# Substitutions in a nanobody against an XRE-family regulator

The target was a helix-turn-helix XRE-family transcriptional regulator from Termititenax aidoneus, possibly a single domain of it, and the binder was a 114-residue nanobody.

Target sequence: MSKEFTSADLKLLLSEKLSLLRQNSGETIEAAADSLDMAVSEYFRFLKGHRLPHLLTLLRINQKYGVNMDWWFSSLNELPGNPTVLKQHSFERQILCELKKVPPDLQKALLNMLKAFNKNLPTKWV

Starting design: QVQLVESGGGLVQAEGSLRLSCLVSGDFFVLSTLGWYRQAPGKQREFVARIDSLYKWDYADSVRGRFTISKDNSKKTLYLQMGSLQPEDTAVYYCRLEGRGVYWGQGTQVTVSS

This is the structural model for those sequences.
Amino acid sequence: MSKEFTSADLKLLLSEKLSLLRQNSGETIEAAADSLDMAVSEYFRFLKGHRLPHLLTLLRINQKYGVNMDWWFSSLNELPGNPTVLKQHSFERQILCELKKVPPDLQKALLNMLKAFNKNLPTKWV
Amino acid sequence: QVQLVESGGGLVQAEGSLRLSCLVSGDFFVLSTLGWYRQAPGKQREFVARIDSLYKWDYADSVRGRFTISKDNSKKTLYLQMGSLQPEDTAVYYCRLEGRGVYWGQGTQVTVSS
């Protein structure tokens, strides 16, 4: 059986995401903590995965860096700045926008067509 | 910057078991998608299993139900528990990390005798 996702895993996941935000911004630990109205020691504990941020803390970080709650749980290969991810997101976003113009019954028909198309592809990779 | 070192391969009889390990050094282990691939002599490298940052997993059909992928974020280690091994599982097994880039280990030989 695979191990279940634990609170320790969550702390480490959030710490790596926070580290990514600080690295991308170029901020020192002190500057990042100050801009979040947070003690440097508390910010450091989040960076090290020693403490789980409260939801309000995440929302303040979201507001500062312009990320949403979904971002915290996205994979690295889906993040902005990866040329492959940027191109893929653009096409996927365009497809979603067009699908939203279509009535739900037709959306279901389109999904079934996509499933049939994917079933006939020689797909060995993911 | 990221290095992967596989271990745990060896010779085992059919229906036997092995546990592979992949120790990762470098940043962003927790956020990365980790996986196992294998390559038998004269064949192309093929997907075996993967696990993402939220513990969502996937397996190749040929190993589903026999192999279990797992990881330990604190030890930065990826595992593959292989059970009910058959001679067709004989291959070099590679660890792969996909994060800010794609990284591969050197491989570990698994040989299943009949």
């Amino acid at each position: 059986m695979s191990k279940e996702f634990t609170s320790a895993d969550l702390k480490l996941l959030l710490s790596e995401k926070l580290s990514l935000l600080r690295q991308n911004s170029g901020e020192t630990i002190e500057a990042a903590a100050d801009s979040l109205d947070m003690a440097v020691s508390e910010y450091f504990r989040f960076l090290k995965g020693h403490r789980l941020p409260h939801l309000l803390t995440l929302l303040r970080i979201n507001q500062k860096y312009g990320v949403n709650m979904d971002w915290w749980f996205s994979s690295l290969n889906e993040l902005p700045g990866n040329p492959t991810v940027l191109k893929q997101h653009s096409f996927e976003r365009q497809i979603l926008c067009e699908l939203k113009k279509v009535p739900p019954d037709l959306q279901k028909a389109l999904l079934n067509m996509l499933k049939a198309f994917n079933k006939n592809l020689p797909t060995k990779w993911v | 910057q990221v290095q992967l070192v596989e271990s745990g391969g060896g010779l085992v009889q059919a229906e036997g078991s092995l546990r592979l390990s992949c120790l990762v050094s470098g940043d962003f282990f927790v956020l990365s998608t980790l996986g196992w691939y294998r390559q038998a002599p004269g064949k192309q490298r093929e997907f075996v299993a993967r696990i993402d940052s939220l513990y969502k997993w996937d397996y190749a059909d040929s190993v589903r139900g026999r192999f279990t992928i797992s990881k330990d974020n604190s030890k930065k280690t990826l595992y593959l528990q292989m059970g009910s091994l058959q001679p067709e599982d004989t291959a070099v097994y590679y660890c792969r990390l996909e994060g800010r880039g794609v990284y591969w280990g050197q491989g570990t030989q698994v040989t299943v005798s009949s």

Every structure here is a model, and every statement about binding is a prediction drawn from it rather than a measurement. Numbering runs sequentially along each chain, not by an antibody scheme.

The starting design, which served as the first working design, laid CDR1 along a target helix. Binder F28, V30 and L31 together covered target L12, L13, E16, K17 and L20, plus L76 in a neighbouring loop, and the backbones of V30 and L31 hydrogen-bonded to target E16. In CDR2, L54 lay against target F5 and F73, while Y55 covered the target's N-terminal stretch and hydrogen-bonded to its D9. From the framework, D72 formed a salt bridge with target K3 and N73 bonded to target D9. In CDR3, E98 rested against target N77 and R100 bonded to target Q23.

## Trial 1: R50G and E98S

R50G and E98S in the binder weakened predicted binding and were not kept. R50 had made no lasting contact, and G50 only grazed target L79. S98 replaced the packing against target N77 with a backbone hydrogen bond. Binder T33 and F47 gained contacts along that target loop, but F28 lost target L76, so the extra loop contacts apparently did not compensate.

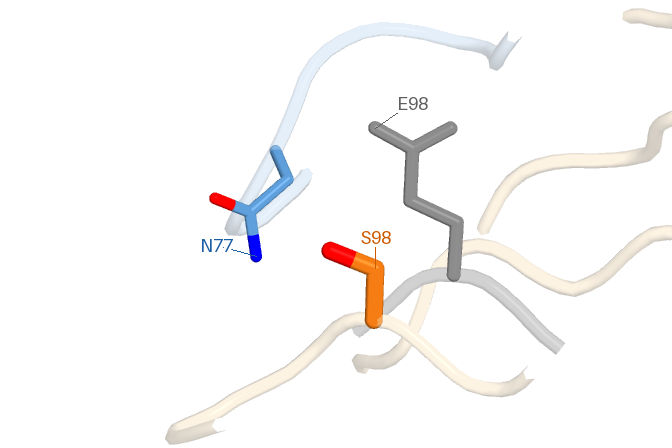
E98S beside target N77, with the old side chain gray, the new one orange and target residues blue. Here and below, any dashes link polar atoms that lie close in one sampled model; the discussion ignores those that don't recur across predictions.

## Trial 2: F28H and G99N

With F28H and G99N, the modelled complex seemed more loosely bound than the working design. H28 kept target L76 but lost E16 and L20, while N99 settled against L76, which glycine had only brushed. The CDR1 backbone bonds to target E16 disappeared, as did the bond from R100 to target Q23. A smaller, more polar ring may cover this helix poorly.

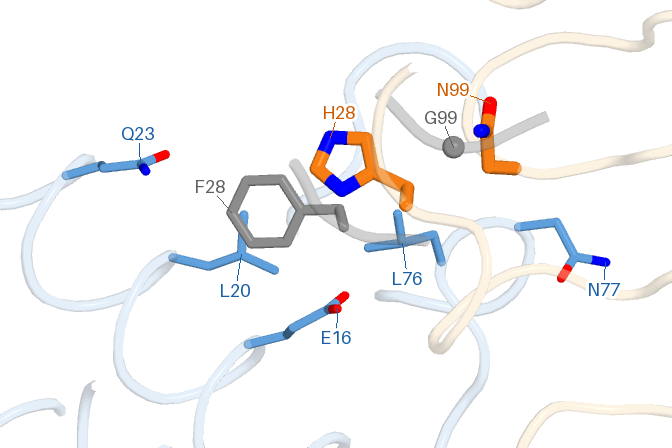
F28H and G99N with target E16, L20, Q23 and L76.

## Trial 3: V30H and L31W

With V30H and L31W applied, predicted binding was greatly reduced, and the binder could not be placed reliably. V30 and L31 had both sat against target L13 and E16. Larger rings could plausibly push their backbone out of hydrogen-bonding range of E16.

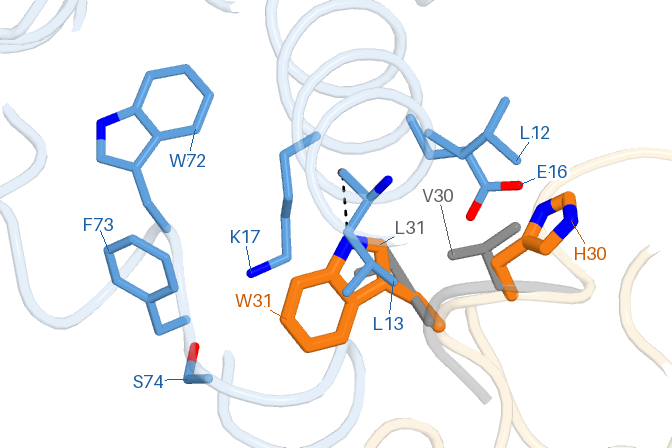
V30H and L31W near target L12, L13, E16 and K17.

## Trial 4: S32K and R50N

S32K and R50N weakened computed binding. K32 made fuller contact with target L76 than serine had, and N50, like the arginine, had no stable partner. Elsewhere, binder E98 lost target N77 and R100 lost target Q23. The local gain may have come at the expense of CDR3, and the pair was dropped.

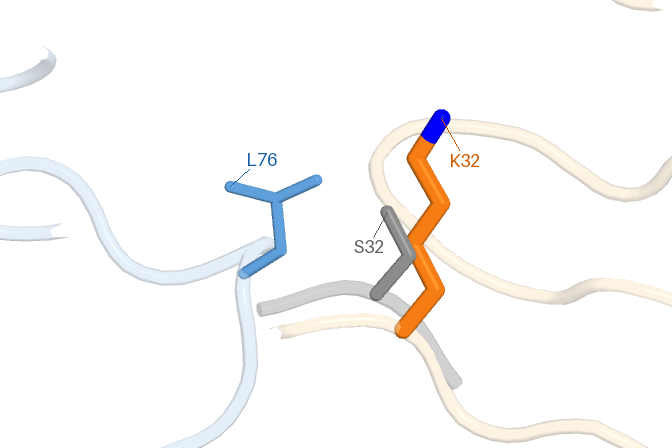
S32K beside target L76.

## Trial 5: R50T and Y55P

With R50T and Y55P, the complex seemed looser in the model. Y55 had spanned target K3, E4 and F5 and bonded to D9, whereas P55 merely skimmed F5, and binder L54 lost F5 as well. T50 remained uninvolved. Proline has no hydrogen-bond donor to offer an aspartate, which probably contributed.

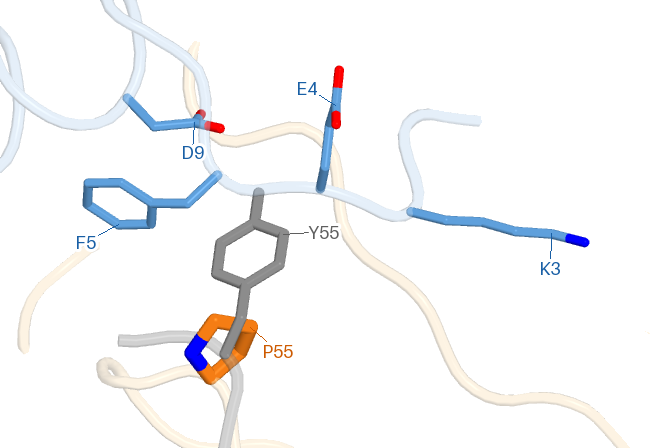
Y55P with target K3, E4, F5 and D9.

## Trial 6: F29W and L54V

With F29W and L54V applied, expected binding fell sharply, and no trustworthy placement emerged. F29 had only grazed target E16, while L54 had lain against target F5 and F73. Valine may be too short to reach those rings, though the bulkier W29 could also have disturbed CDR1.

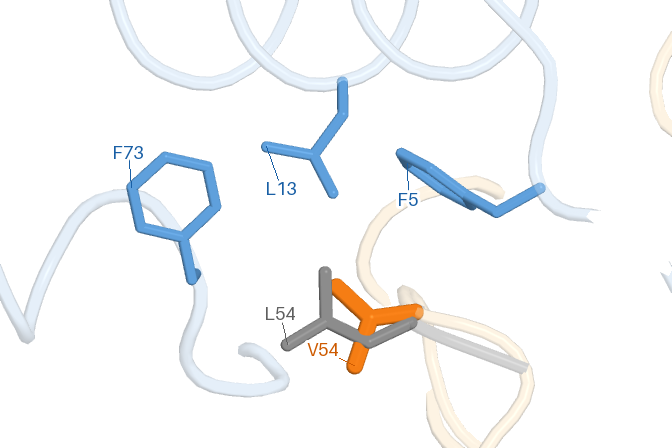
L54V near target F5, L13 and F73.

## Trial 7: V30L and Y55W

V30L and Y55W severely weakened predicted binding, leaving the binder's position uncertain. Leucine added bulk where valine had fitted against target L12, L13 and E16. Tryptophan removed the hydroxyl suited to bonding with target D9. Either change could have been responsible.

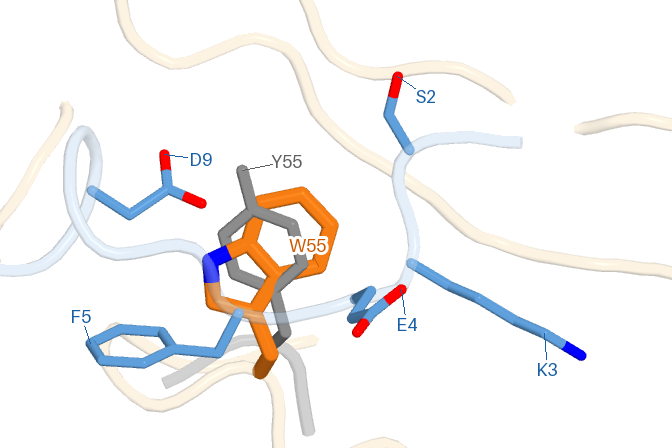
Y55W near target residues S2 to F5 and D9.

## Trial 8: F28H and L54F

With F28H and L54F, the complex was predicted to be much more loosely bound and had no dependable arrangement. H28 had still allowed a defined complex in trial 2, which cast some suspicion on F54. A rigid ring may not fit where leucine had met target F5 and F73.

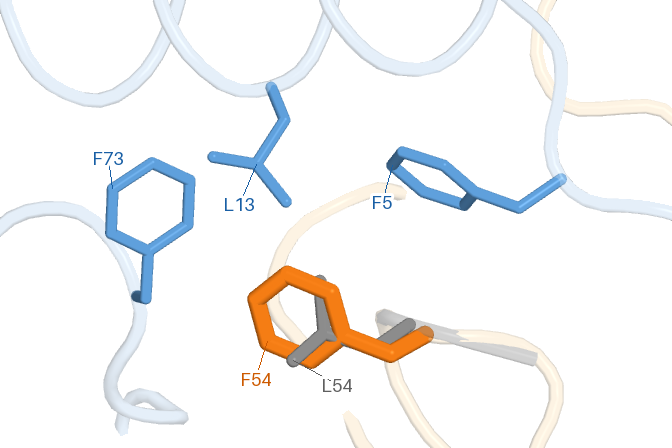
L54F near target F5, L13 and F73.

## Trial 9: L54M and R100Y

With L54M and R100Y applied, modelled binding was reduced. Flexible M54 retained target F5 and F73. Y100 gave up the hydrogen bond to target Q23 and instead lay against L20, L76 and N82, while binder S53 and G99 gained backbone bonds to target S75 and N82, respectively. Losing the Q23 bond may have mattered, but the contacts did not readily explain the decline.

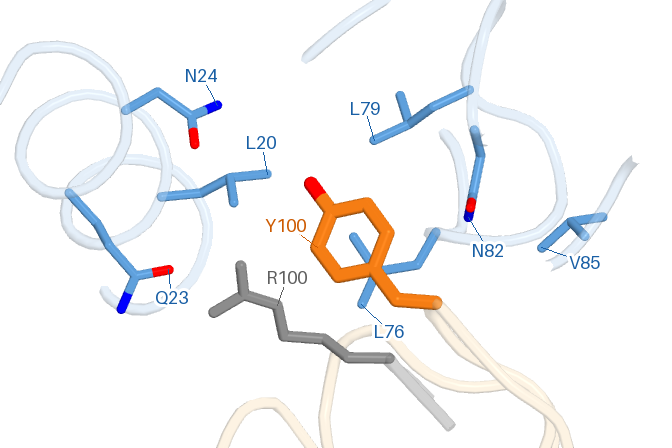
R100Y with target L20, Q23, L76 and N82.

## Trial 10: V30L and G99S

V30L and G99S greatly weakened computed binding, and the model settled on no clear placement. G99 had only skirted target L76 and N77, although glycine can give a loop needed flexibility. The repeat of trial 7's result with a different partner substitution suggested that L30 crowded the target helix.

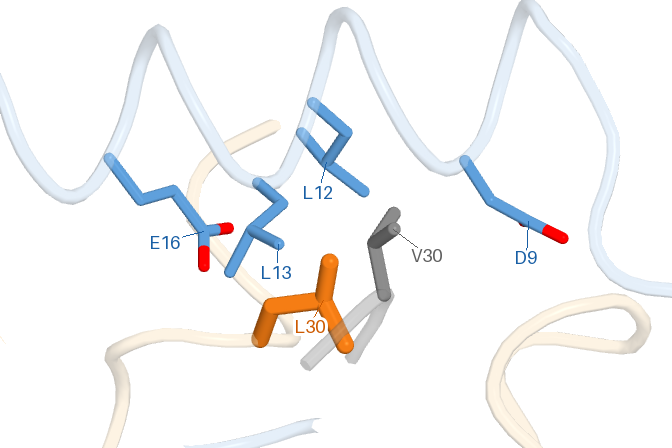
V30L near target D9, L12, L13 and E16.

## Trial 11: V30T and W57G

With V30T and W57G, the modelled complex seemed less tightly bound. T30, about the size of valine, kept target L12 and L13 and the backbone bond to E16, and exchanged packing against E16 for a further hydrogen bond. G57 lost tryptophan's faint contact with target S2. The cost could have come from polarity beside the leucines or from removing a large ring from CDR2.

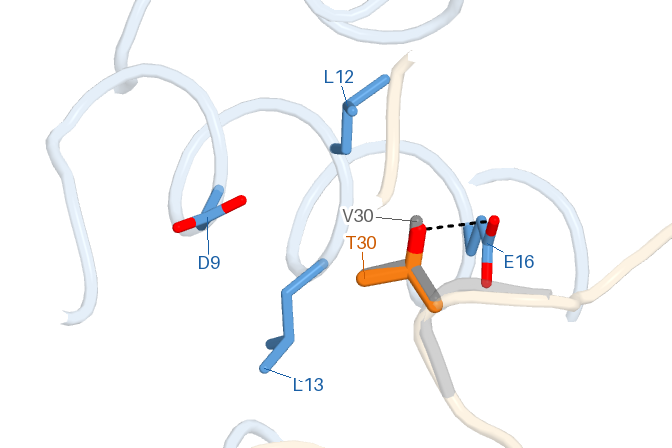
V30T with target D9, L12, L13 and E16.

## Trial 12: F28V and G99D

With F28V and G99D applied, predicted binding dropped steeply, and the binder had no reliable position. Valine probably could not span target E16, L20 and L76 as phenylalanine had. Aspartate also introduced a charge where glycine had passed close to the nonpolar target L76.

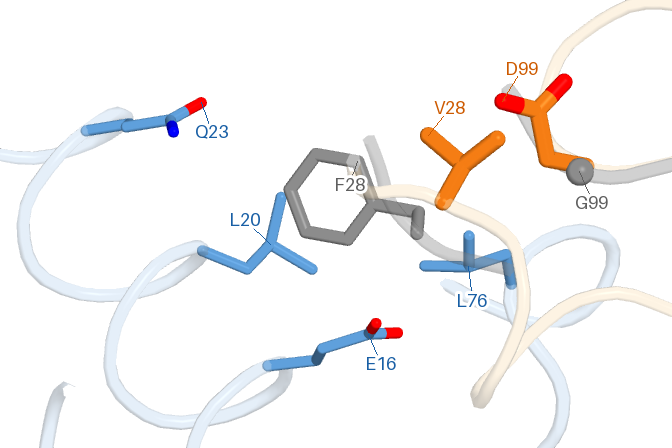
F28V and G99D laid onto the earlier design's pose, with target E16, L20, Q23 and L76.

## Trial 13: F29K and W57L

F29K and W57L greatly weakened expected binding and gave no credible complex. Binder F29 and W57 had made only glancing contact with target E16 and S2, respectively, so direct contacts did not explain the result. These aromatic residues may instead have supported the binder's own loops.

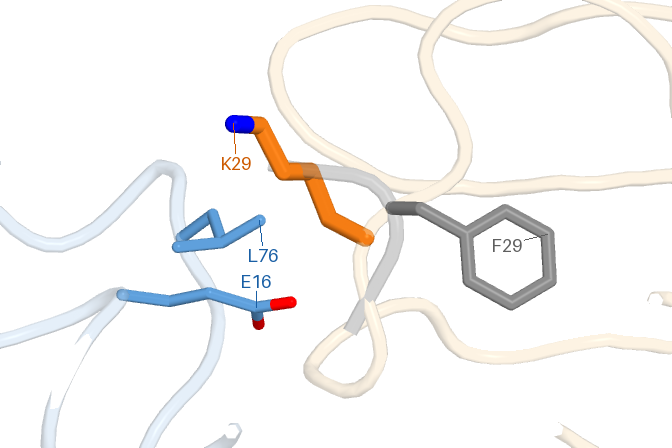
F29K near target E16 and L76.

## Trial 14: F28L and R50K

With F28L and R50K, the complex seemed more loosely bound in the model. L28 held on to target L20 and L76 but no longer reached E16, and K50 had no persistent contact. Hydrophobicity alone was perhaps not enough at position 28, where phenylalanine offered a broader face.

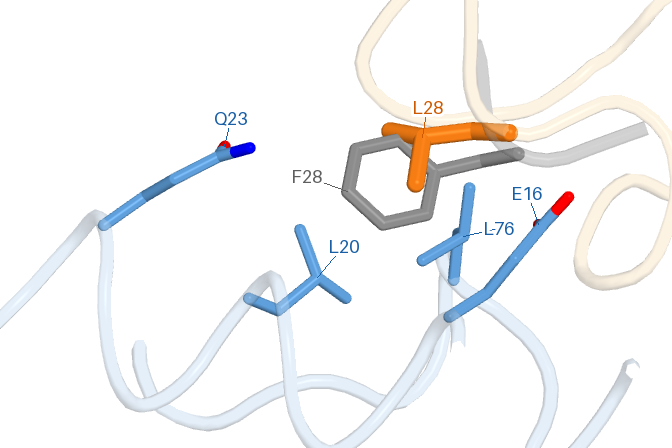
F28L with target E16, L20, Q23 and L76.

## Trial 15: V30Y and S53P

With V30Y and S53P applied, computed binding was much reduced, and the docking was unresolved. Tyrosine put a large ring at valine's site against target L12, L13 and E16. Proline may also have distorted CDR2, where S53 had lightly touched target F5, L13 and F73.

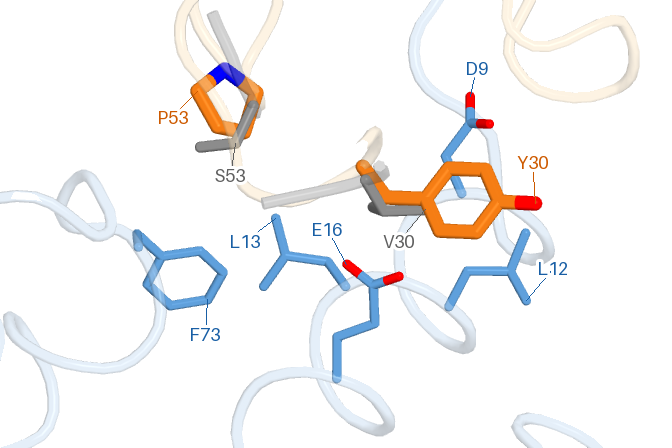
V30Y and S53P near target L12, L13, E16 and F73.

## Trial 16: V30L and L31I

V30L and L31I strongly weakened predicted binding, again without a reliable placement. Isoleucine moved a branch next to the backbone that had bonded to target E16. Because L30 had accompanied the same result with other partners, the trial said little about I31 itself.

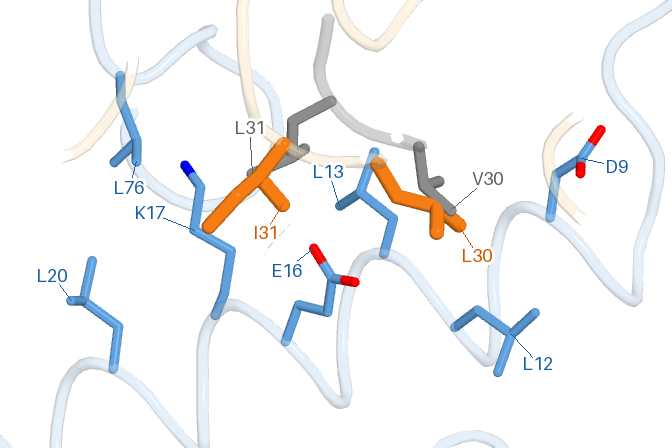
V30L and L31I near target L12, L13, E16 and K17.

## Trial 17: L31F and S53N

With L31F and S53N, the complex was predicted to be far looser, and its geometry was uncertain. As in trial 3, an aromatic ring replaced the leucine lying among target L13, E16, K17 and L76, where it may have lacked room. Any effect of N53, replacing a serine that had brushed target F73, could not be separated.

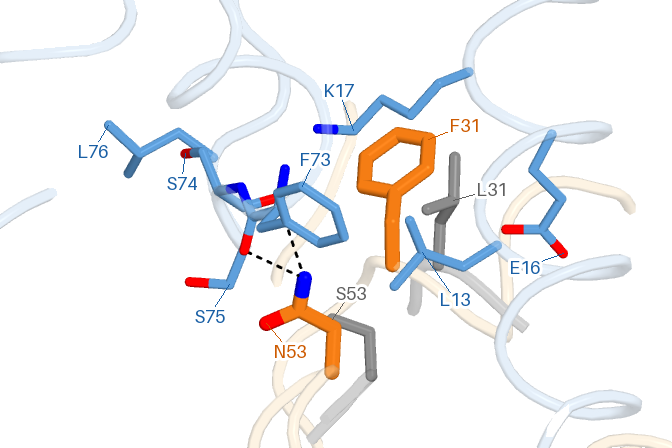
L31F and S53N near target L13, E16, K17, F73 and L76.

## Trial 18: L31S and Y55R

With L31S and Y55R applied, predicted binding was enhanced, and this variant became the working design. S31 gave up target L13 and K17 but kept L76 and the backbone bond to E16. It added a side-chain hydrogen bond to E16 and a backbone-to-backbone bond with L76. R55 lost target K3 and E4, kept F5, and formed a salt bridge with D9.

Binder T33 and S53 also gained bonds to target S75, while E98 lost target N77. A small hydroxyl donor and a positive charge plausibly suited the target's acidic residues, though neither substitution was tested alone.

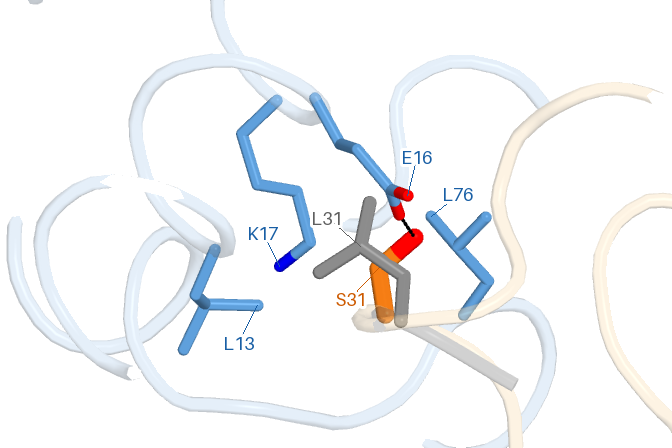
L31S with target L13, E16, K17 and L76.

## Trial 19: S53R and R96Q

S53R and R96Q, added to the new working design, strengthened predicted binding further and were kept. S53 had rested against target L13 and S75 and hydrogen-bonded to S75. R53 instead lay along target F73, S74 and S75 and bonded to the backbone of F73 and S74, a natural role for a long side chain rich in donors.

Binder S31 lost its backbone bond with target L76, T33 lost target S75, and R55 lost target F5. Position 96 had no lasting contact before or after, so R53 was the likelier source of the gain, although an indirect effect of Q96 remained possible.

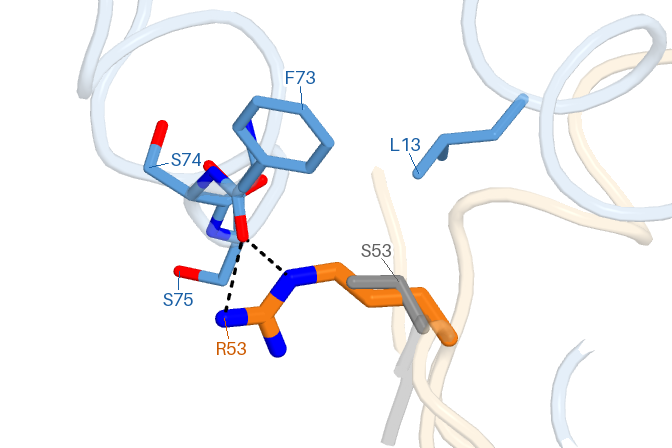
S53R with target L13, F73, S74 and S75.

## The final design

The best design overall carried L31S, S53R, Y55R and R96Q. It was predicted to bind far better than the start, with a confidently modelled interface.

Final sequence: QVQLVESGGGLVQAEGSLRLSCLVSGDFFVSSTLGWYRQAPGKQREFVARIDRLRKWDYADSVRGRFTISKDNSKKTLYLQMGSLQPEDTAVYYCQLEGRGVYWGQGTQVTVSS

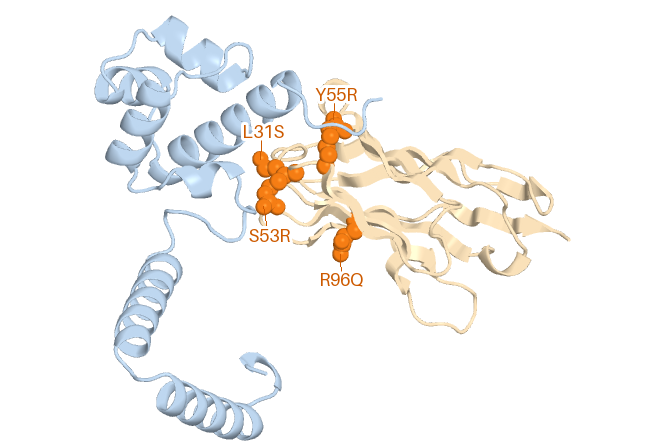
The whole final complex, with the target pale blue, the binder pale orange and side chains that differ from the start as orange spheres.

## What this target wants from a binder

The predictions favored a CDR1 fitted closely to the target helix. That meant a broad phenylalanine at binder position 28 over target E16, L20 and L76, a compact valine at 30 against L12 and L13, and a small serine at 31 bonding to E16. Target E16 also received backbone bonds from binder residues 29 to 31.

Around this core, the models favored R53 along the backbone of target F73 and S74, and L54 against target F5. R55 paired with target D9 and bonded to the backbone of S2. Binder N73 also bonded to target D9, and R100 met target L20 and Q23.

The predictions disfavored anything larger than valine at binder position 30, aromatic rings at 31, smaller residues at 28, and proline at 53 or 55. Variants replacing F29, R50, L54, W57 or G99 also fared worse, even though most of these residues made little direct contact. Every trial combined two substitutions, so these preferences are inferences from pairs, and extra contacts alone did not guarantee better predicted binding.